# Designing a nanobody against a PqqD family protein

A protein surface that mixes greasy and charged side chains poses a chemical problem: a binder must displace water from the former without leaving the latter buried and unpaired. Here the surface belongs to a PqqD family protein from Allobranchiibius, and the binder is a nanobody. Structures and changes in binding all come from a prediction model, with nothing measured at the bench.

Target sequence: MQPAYVVPDGVAWVVDEDGGPHGPAVYLTRVRAGLPIALEGPAAQIWDAARSMPEDEITAEVALATGQTPDTVRDSVESFLRELLRRGLLQVREPDQGAVDG

Starting nanobody: EVQLVESGGGLVQAGGSLRLSCAASGSISRISIMGWYRQAPGKQRVVVASITPLGFILYSNSVKGRFTISRDNAKNTVYLQMNSLKPEDTAVYYCWLLLKSDDEYWGQGTQVTVSS

Here is the predicted structure of the unmutated complex.
Amino acid sequence: MQPAYVVPDGVAWVVDEDGGPHGPAVYLTRVRAGLPIALEGPAAQIWDAARSMPEDEITAEVALATGQTPDTVRDSVESFLRELLRRGLLQVREPDQGAVDG
Amino acid sequence: EVQLVESGGGLVQAGGSLRLSCAASGSISRISIMGWYRQAPGKQRVVVASITPLGFILYSNSVKGRFTISRDNAKNTVYLQMNSLKPEDTAVYYCWLLLKSDDEYWGQGTQVTVSS
């Protein structure tokens, strides 16, 4: 299955496996705009899931990790992804435009 | 038609702490994200931290480990606990709210001044 999001060109990232009591952290920066951002715990999980899973699987993964239903977390997951898009730290994957009839 | 009221700023010595608060009122049933930005003199307004209703948090790396954002959903209030303050944290801090419609709202700003 194809991921719903991709990391834009010009975004660098590293994982800090020793991110502290909240688990691994993800550090992101836009090379040209330069404002390093840190994501911890569920926020790091959302970013990682977004670039590896289809949209509906992201919400399910977060629901499982937080002990919540998908309906309960969907708004927060979607809001956070939109924030990452607004900041240029993620990009919506363009759909493959295969020839359906050809 | 969302209004944001900030409080808690002031003057503090380096190494000290402050706690900022921002209460949202009005039509807030569709709040997407709350957070804080800051603007130092002569610089652009930049993000400090943001938080969703379920506690998904983003920090500027410059404040990670020193600042803690939190949210009281019952009061529609966002807090910023600022520890280990440095002179470079001196700025006007703005409460920020993003609705699911992508409409943004900003507080009036509260001055934080960290002296050496």
């Amino acid at each position: 299955m194809q991921p719903a999001y991709v990391v834009p060109d010009g975004v660098a990232w590293v994982v800090d496996e020793d991110g502290g009591p909240h688990g691994p952290a993800v550090y992101l920066t836009r090379v040209r705009a330069g404002l390093p951002i840190a994501l911890e715990g569920p926020a790091a999980q959302i970013w990682d899931a977004a670039r590896s899973m289809p949209e509906d699987e992201i919400t399910a993964e977060v629901a499982l990790a937080t002990g919540q239903t998908p309906d309960t977390v969907r708004d927060s997951v979607e809001s956070f992804l939109r924030e990452l898009l607004r900041r240029g730290l993620l990009q919506v994957r363009e759909p493959d435009q295969g020839a359906v009839d050809g | 038609e969302v209004q944001l009221v900030e409080s808690g700023g002031g003057l503090v010595q380096a190494g000290g702490s402050l706690r900022l608060s921002c209460a949202a009122s009005g039509s807030i049933s569709r709040i997407s994200i709350m957070g804080w930005y800051r603007q130092a003199p002569g610089k652009q307004r930049v993000v400090v931290a943001s938080i969703t209703p379920l506690g998904f948090i983003l920090y500027s790396n410059s404040v990670k480990g020193r600042f803690t954002i939190s949210r009281d959903n019952a009061k529609n209030t966002v807090y910023l606990q600022m520890n280990s303050l440095k002179p470079e944290d001196t700025a006007v801090y703005y409460c920020w709210l993003l609705l699911k419609s992508d409409d943004e709202y900003w507080g009036q700003g509260t001055q934080v001044t960290v002296s050496s």

Numbering is sequential along each chain, not by an antibody scheme. Residues belong to the nanobody unless assigned to the target. Each trial is compared with the reference, the best design so far, initially the starting nanobody.

## Trial 1

Leu98 to Pro, in CDR3, is disfavored by the calculation. Proline restricts the backbone and removes an amide hydrogen, but neither design docks convincingly, so contacts offer no explanation.

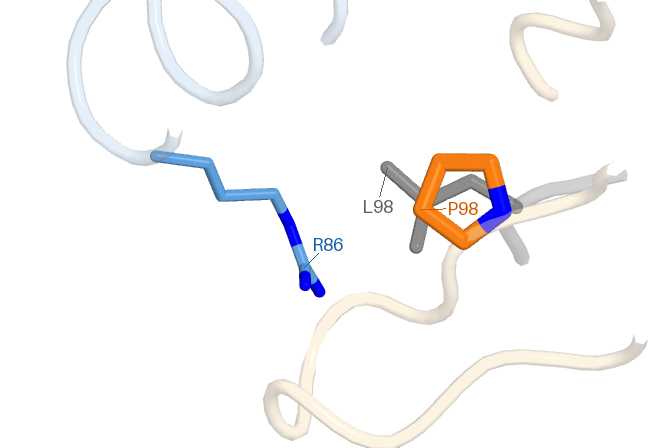
Leu98 to Pro near target Arg86, with the old side chain gray, the new one orange and target residues blue. In every panel, a dashed line is a polar contact in that particular model; a bond that most other predictions lack is treated as absent in the text.

## Trial 2

With Leu54 to Tyr and Phe56 to Met, both in CDR2, predicted binding is weaker. One site gains an aromatic ring and the other loses one. The placement remains uncertain, and neither mutation can be singled out.

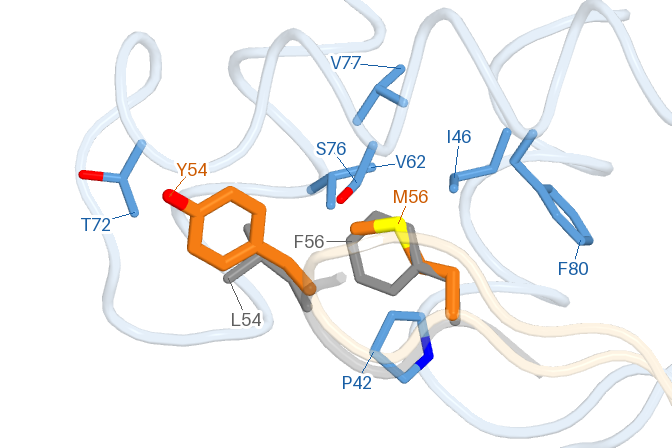
Leu54 to Tyr and Phe56 to Met, with target Pro42, Ile46, Thr72, Ser76 and Phe80.

## Trial 3

Pro53 to Ser, in CDR2, makes predicted affinity rise sharply. A well-defined complex appears, with Ser53 hydrogen-bonded to Ser76 on a target helix. Removing proline may also free the loop to fit that helix. This becomes the reference.

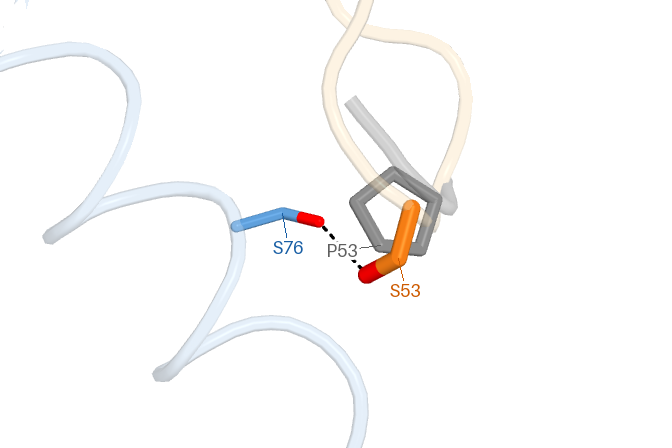
Pro53 to Ser beside target Ser76.

## Trial 4

Leu98 to Glu with Lys100 to Glu, in CDR3, is far inferior by the score. In the reference, Leu98 rests against target Arg86 and Lys100 forms a salt bridge with target Asp75. The variant has no reliable placement, plausibly in part because Glu100 would repel that aspartate.

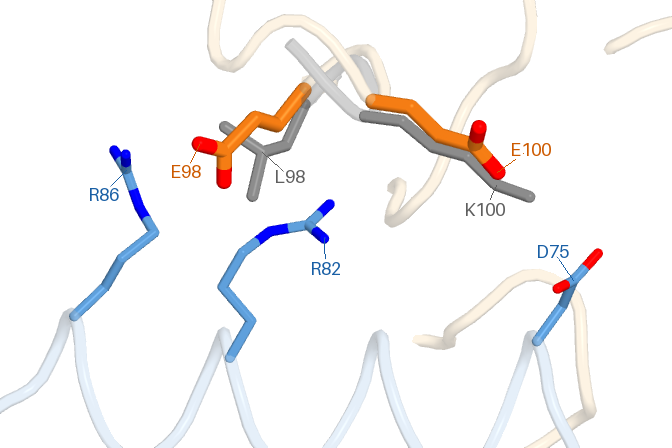
Leu98 to Glu and Lys100 to Glu, overlaid on the reference pose with target Asp75, Arg82 and Arg86.

## Trial 5

Predicted affinity falls with Ile57 to Thr, in CDR2. Isoleucine only grazes target Ala38, Leu39, Ala43 and Phe80; threonine grazes all but Ala38, while Phe56 gains contact with target Val73. These small shifts do not explain the decline.

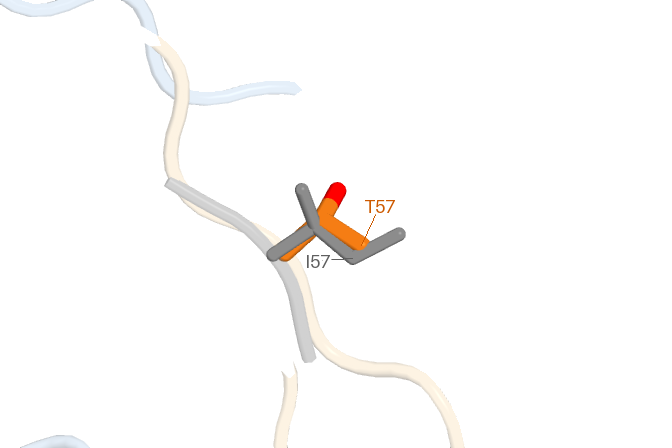
Ile57 to Thr, with no target residue close enough to draw.

## Trial 6

Ser50 to Leu with Leu58 to Ile, in CDR2, is strongly disfavored by the calculation. Ser50 hydrogen-bonds to target Glu83, and Leu58 nestles against target Ile37, Leu39 and Phe80. Losing the hydroxyl or moving the side-chain branch could each explain why the docking becomes uncertain.

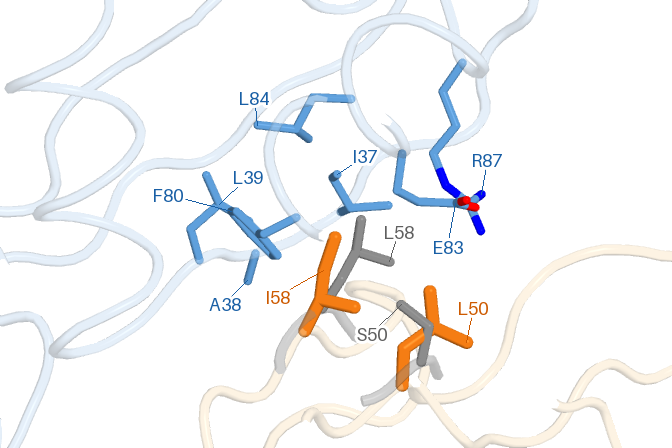
Ser50 to Leu and Leu58 to Ile, with target Ile37, Leu39, Phe80 and Glu83.

## Trial 7

Thr52 to Val with Tyr59 to Phe, in CDR2, gives stronger predicted binding. Val52 gives up threonine's hydrogen bond to target Ser76 but extends its packing from target Ser76 and Phe80 to Ser79. Phe59 keeps the backbone hydrogen bond to target Ala38 and adds packing on that residue and target Glu40. Elsewhere, Leu58 reaches target Arg87 and Lys64 leaves target Ala38.

Each mutation removes a hydroxyl, which may make burial easier, though their contributions cannot be separated. Both enter the reference.

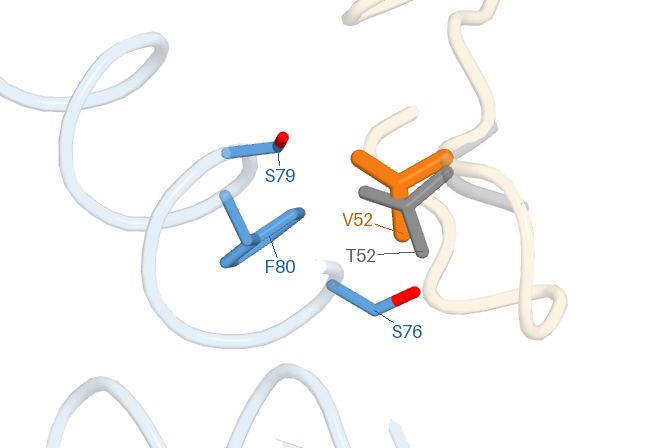
Thr52 to Val, with target Ser76, Ser79 and Phe80.

## Trial 8

Phe56 to Val, Ile57 to Arg and Phe59 to Leu in CDR2, with Glu104 to Trp in CDR3, make predicted affinity fall steeply. Phe56 lies among target Pro42, Ile46, Ser76, Val77 and Phe80, a space valine would probably underfill. Tryptophan also cannot keep Glu104's salt bridge to target Arg86. No dependable complex remains to distinguish the four effects.

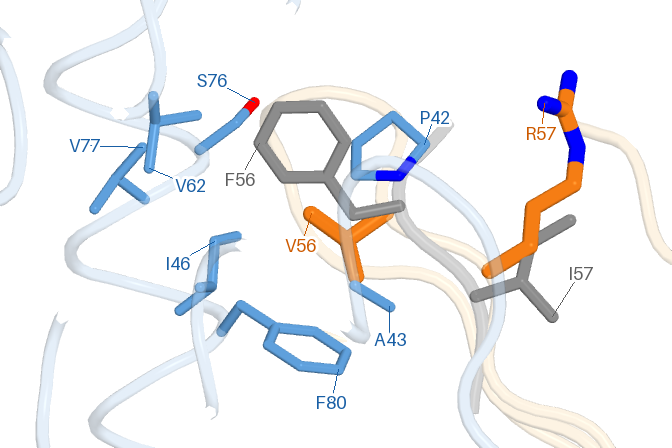
Phe56 to Val and Ile57 to Arg, overlaid on the reference pose with target Pro42, Ile46, Val77 and Phe80.

## Trial 9

Predicted binding is much weaker with Arg30 to Ser (CDR1), Val52 to Thr (CDR2), and Leu98 to Tyr and Lys100 to Arg (CDR3). Arg30 only brushes target Asp75, and Thr52 was compatible with docking earlier. The loss of a clear pose may therefore involve CDR3, where Leu98 meets target Arg86 and Lys100 engages target Asp75 and Arg82.

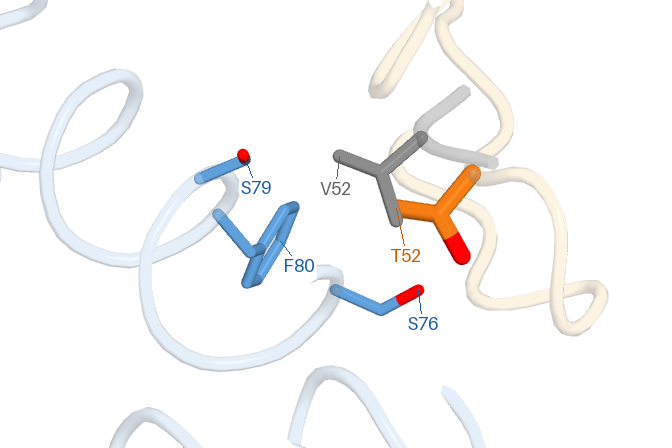
Val52 to Thr, with target Ser76, Ser79 and Phe80.

## Trial 10

Leu54 to Ser, in CDR2, is heavily disfavored by the calculation. Leucine covers target Thr72, Val73 and Ser76, and its backbone hydrogen-bonds to Ser76. Serine could keep that bond, so lost nonpolar packing is the likelier reason the model no longer places the nanobody reliably.

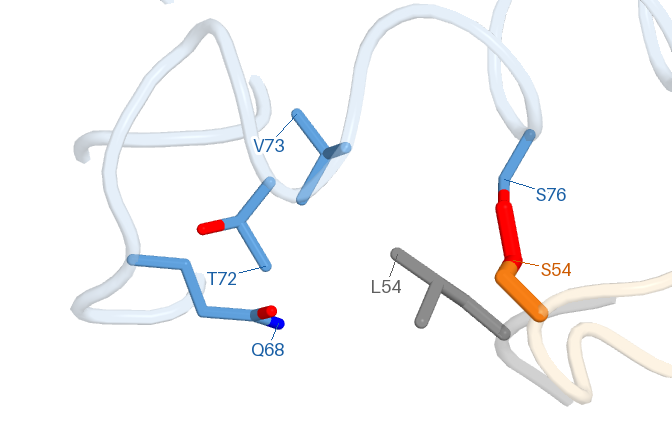
Leu54 to Ser, with target Gln68, Thr72, Val73 and Ser76.

## Trial 11

Ile33 to His (CDR1), Leu58 to Val (CDR2), and Leu98 to Trp and Lys100 to Glu (CDR3) are together far inferior by the score. Ile33 and Leu98 touch target Glu83 and Arg86, respectively, in the reference; the variant docks ambiguously. Valine shortens a well-packed leucine and glutamate again reverses the charge facing target Asp75, but no cause is isolated.

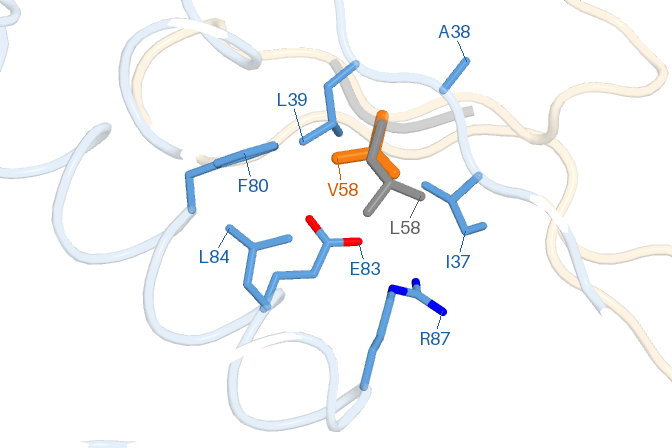
Leu58 to Val, overlaid on the reference pose with target Ile37, Leu39, Phe80 and Arg87.

## Trial 12

With Ser50 to Tyr and Leu58 to Pro, in CDR2, predicted affinity falls sharply. No convincing complex forms. Tyrosine may be too bulky to reproduce serine's bond to target Glu83, while proline would sacrifice leucine's packing and could distort the neighboring backbone.

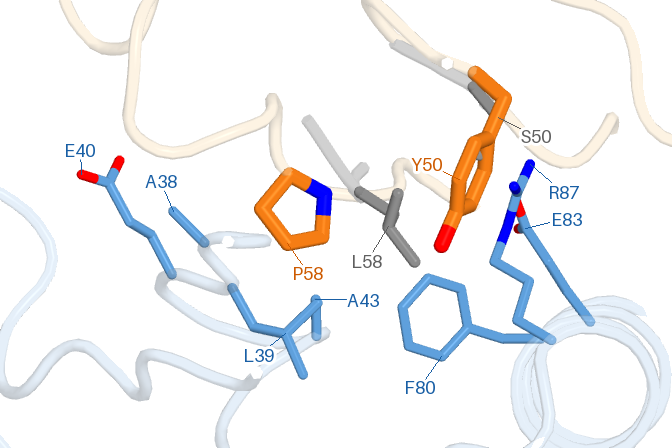
Ser50 to Tyr and Leu58 to Pro, overlaid on the reference pose with target Leu39, Phe80 and Glu83.

## Trial 13

Ile57 to Thr, retried on the current reference, leaves predicted binding about unchanged. Its contacts stay marginal. Lys64 regains target Ala38, while Phe56, Leu58 and Phe59 lose packing on target Phe80, Arg87 and Ala38, respectively. The contrast with trial 5 suggests that the effect depends on context. The reference stands.

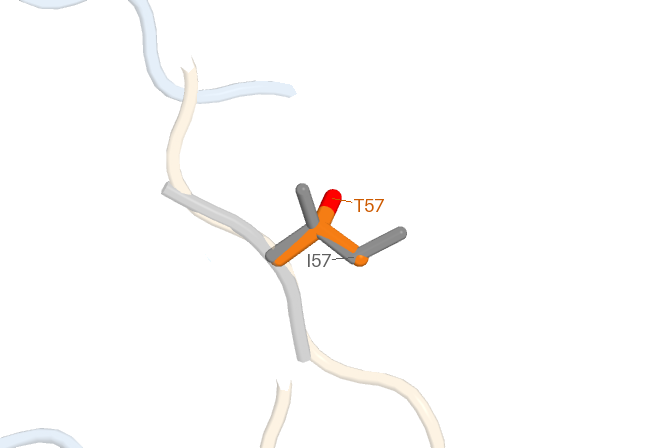
Ile57 to Thr, with no target residue within drawing range.

## Trial 14

Phe56 to Asp, in CDR2, gives far weaker predicted binding. The ring sits in a largely nonpolar pocket that includes target Ile46, Val77 and Phe80. Aspartate would leave space unfilled and bury an unpaired charge, which probably explains the loss of a defined pose.

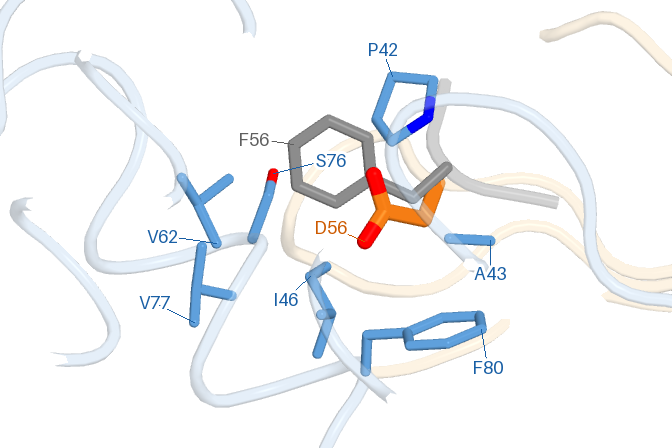
Phe56 to Asp, overlaid on the reference pose with target Pro42, Ile46, Val77 and Phe80.

## Trial 15

The calculation strongly disfavors Arg30 to Tyr (CDR1), Ile57 to Leu and Leu58 to Ala (CDR2), and Leu98 to Ala (CDR3). Arg30 and Ile57 make only glancing contacts. The alanines are likelier causes of the uncertain docking, since they strip away surface that meets target Ile37, Leu39, Phe80, Arg86 and Arg87.

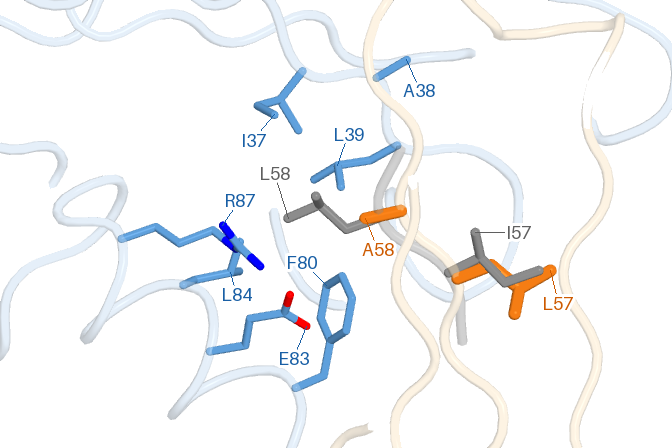
Ile57 to Leu and Leu58 to Ala, overlaid on the reference pose with target Ile37, Leu39 and Phe80.

## Trial 16

Ile33 to Ser (CDR1), Ile57 to Thr and Phe59 to Val (CDR2), and Leu98 to Trp (CDR3) are together superior by the score. Ser33 replaces packing on target Glu83 with a hydrogen bond. Trp98 spreads across target Arg82, Glu83 and Arg86, where leucine reached only Arg86. Thr57 stays peripheral, and Val59 sheds packing but keeps its backbone bond to target Ala38.

Lys64, Trp96 and Lys100 gain contacts with target Ala38, Glu83 and Ser79, respectively, while Ser32 loses target Ser79 and Leu58 loses target Arg87. A better fit to the charged helix face may explain the gain, though no mutation is isolated. Trp98 also featured in trial 11, so a disfavored combination does not condemn every member. All four mutations are carried forward.

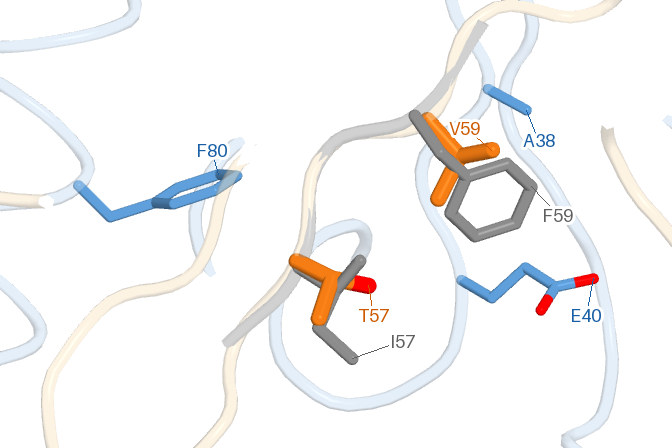
Ile57 to Thr and Phe59 to Val, with target Ala38, Glu40 and Phe80.

## Trial 17

Arg30 to Ser, in CDR1, leaves predicted affinity essentially level. Arginine's faint contact with target Asp75 disappears, as does Lys100's hydrogen bond to target Ser79. Neither appears essential, and the reference is retained.

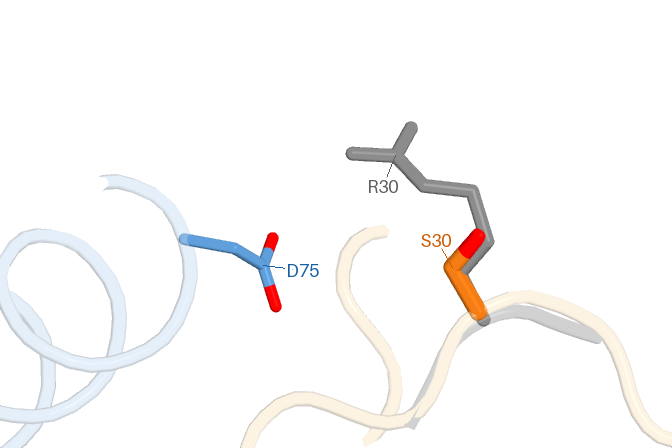
Arg30 to Ser near target Asp75.

## What the target wants

The best design comes from trial 16. It docks confidently and has far stronger predicted binding than the start, carrying Ile33 to Ser, Thr52 to Val, Pro53 to Ser, Ile57 to Thr, Tyr59 to Val and Leu98 to Trp.

Final nanobody: EVQLVESGGGLVQAGGSLRLSCAASGSISRISSMGWYRQAPGKQRVVVASIVSLGFTLVSNSVKGRFTISRDNAKNTVYLQMNSLKPEDTAVYYCWLWLKSDDEYWGQGTQVTVSS

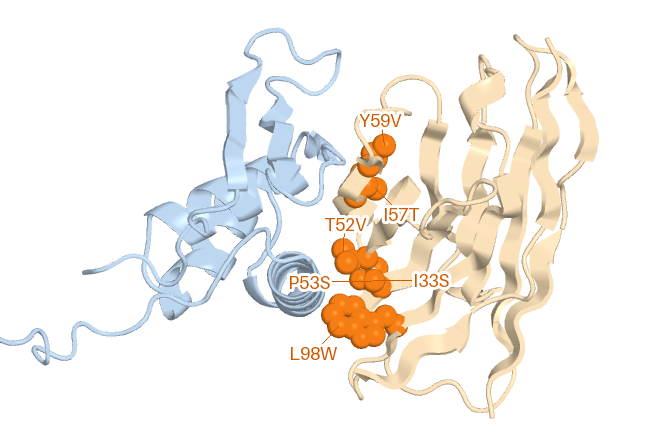
The final complex, with the target pale blue, the nanobody pale orange and side chains that differ from the start as orange spheres.

The predictions favor a nonpolar CDR2 core: Val52, Leu54, Phe56 and Leu58 cover the target's helices and adjoining strand, largely around target Phe80. Serine is preferred to proline at 53, perhaps for loop shape, since its hydrogen bond is absent from the final model. The backbones of Val59 and framework Asn61 pair with target Ala38 and Pro36, and position 59 accepts several side chains.

Around this core, the favored design matches the target's charges. Small hydroxyl side chains at 33 and 50 bond to target Glu83, and Trp98 lies across the same helix. Lys64 and Lys100 pair with target Glu40 and Asp75, while Asp102 and Glu104 pair with target Arg82 and Arg86. Positions 30 and 57 contribute little direct contact.

The predictions argue most clearly against proline at 53 and small polar or acidic replacements for Leu54 and Phe56. On the weaker evidence of combined mutations, they also favor keeping Leu58, avoiding bulk at 50 and avoiding a negative charge at 100.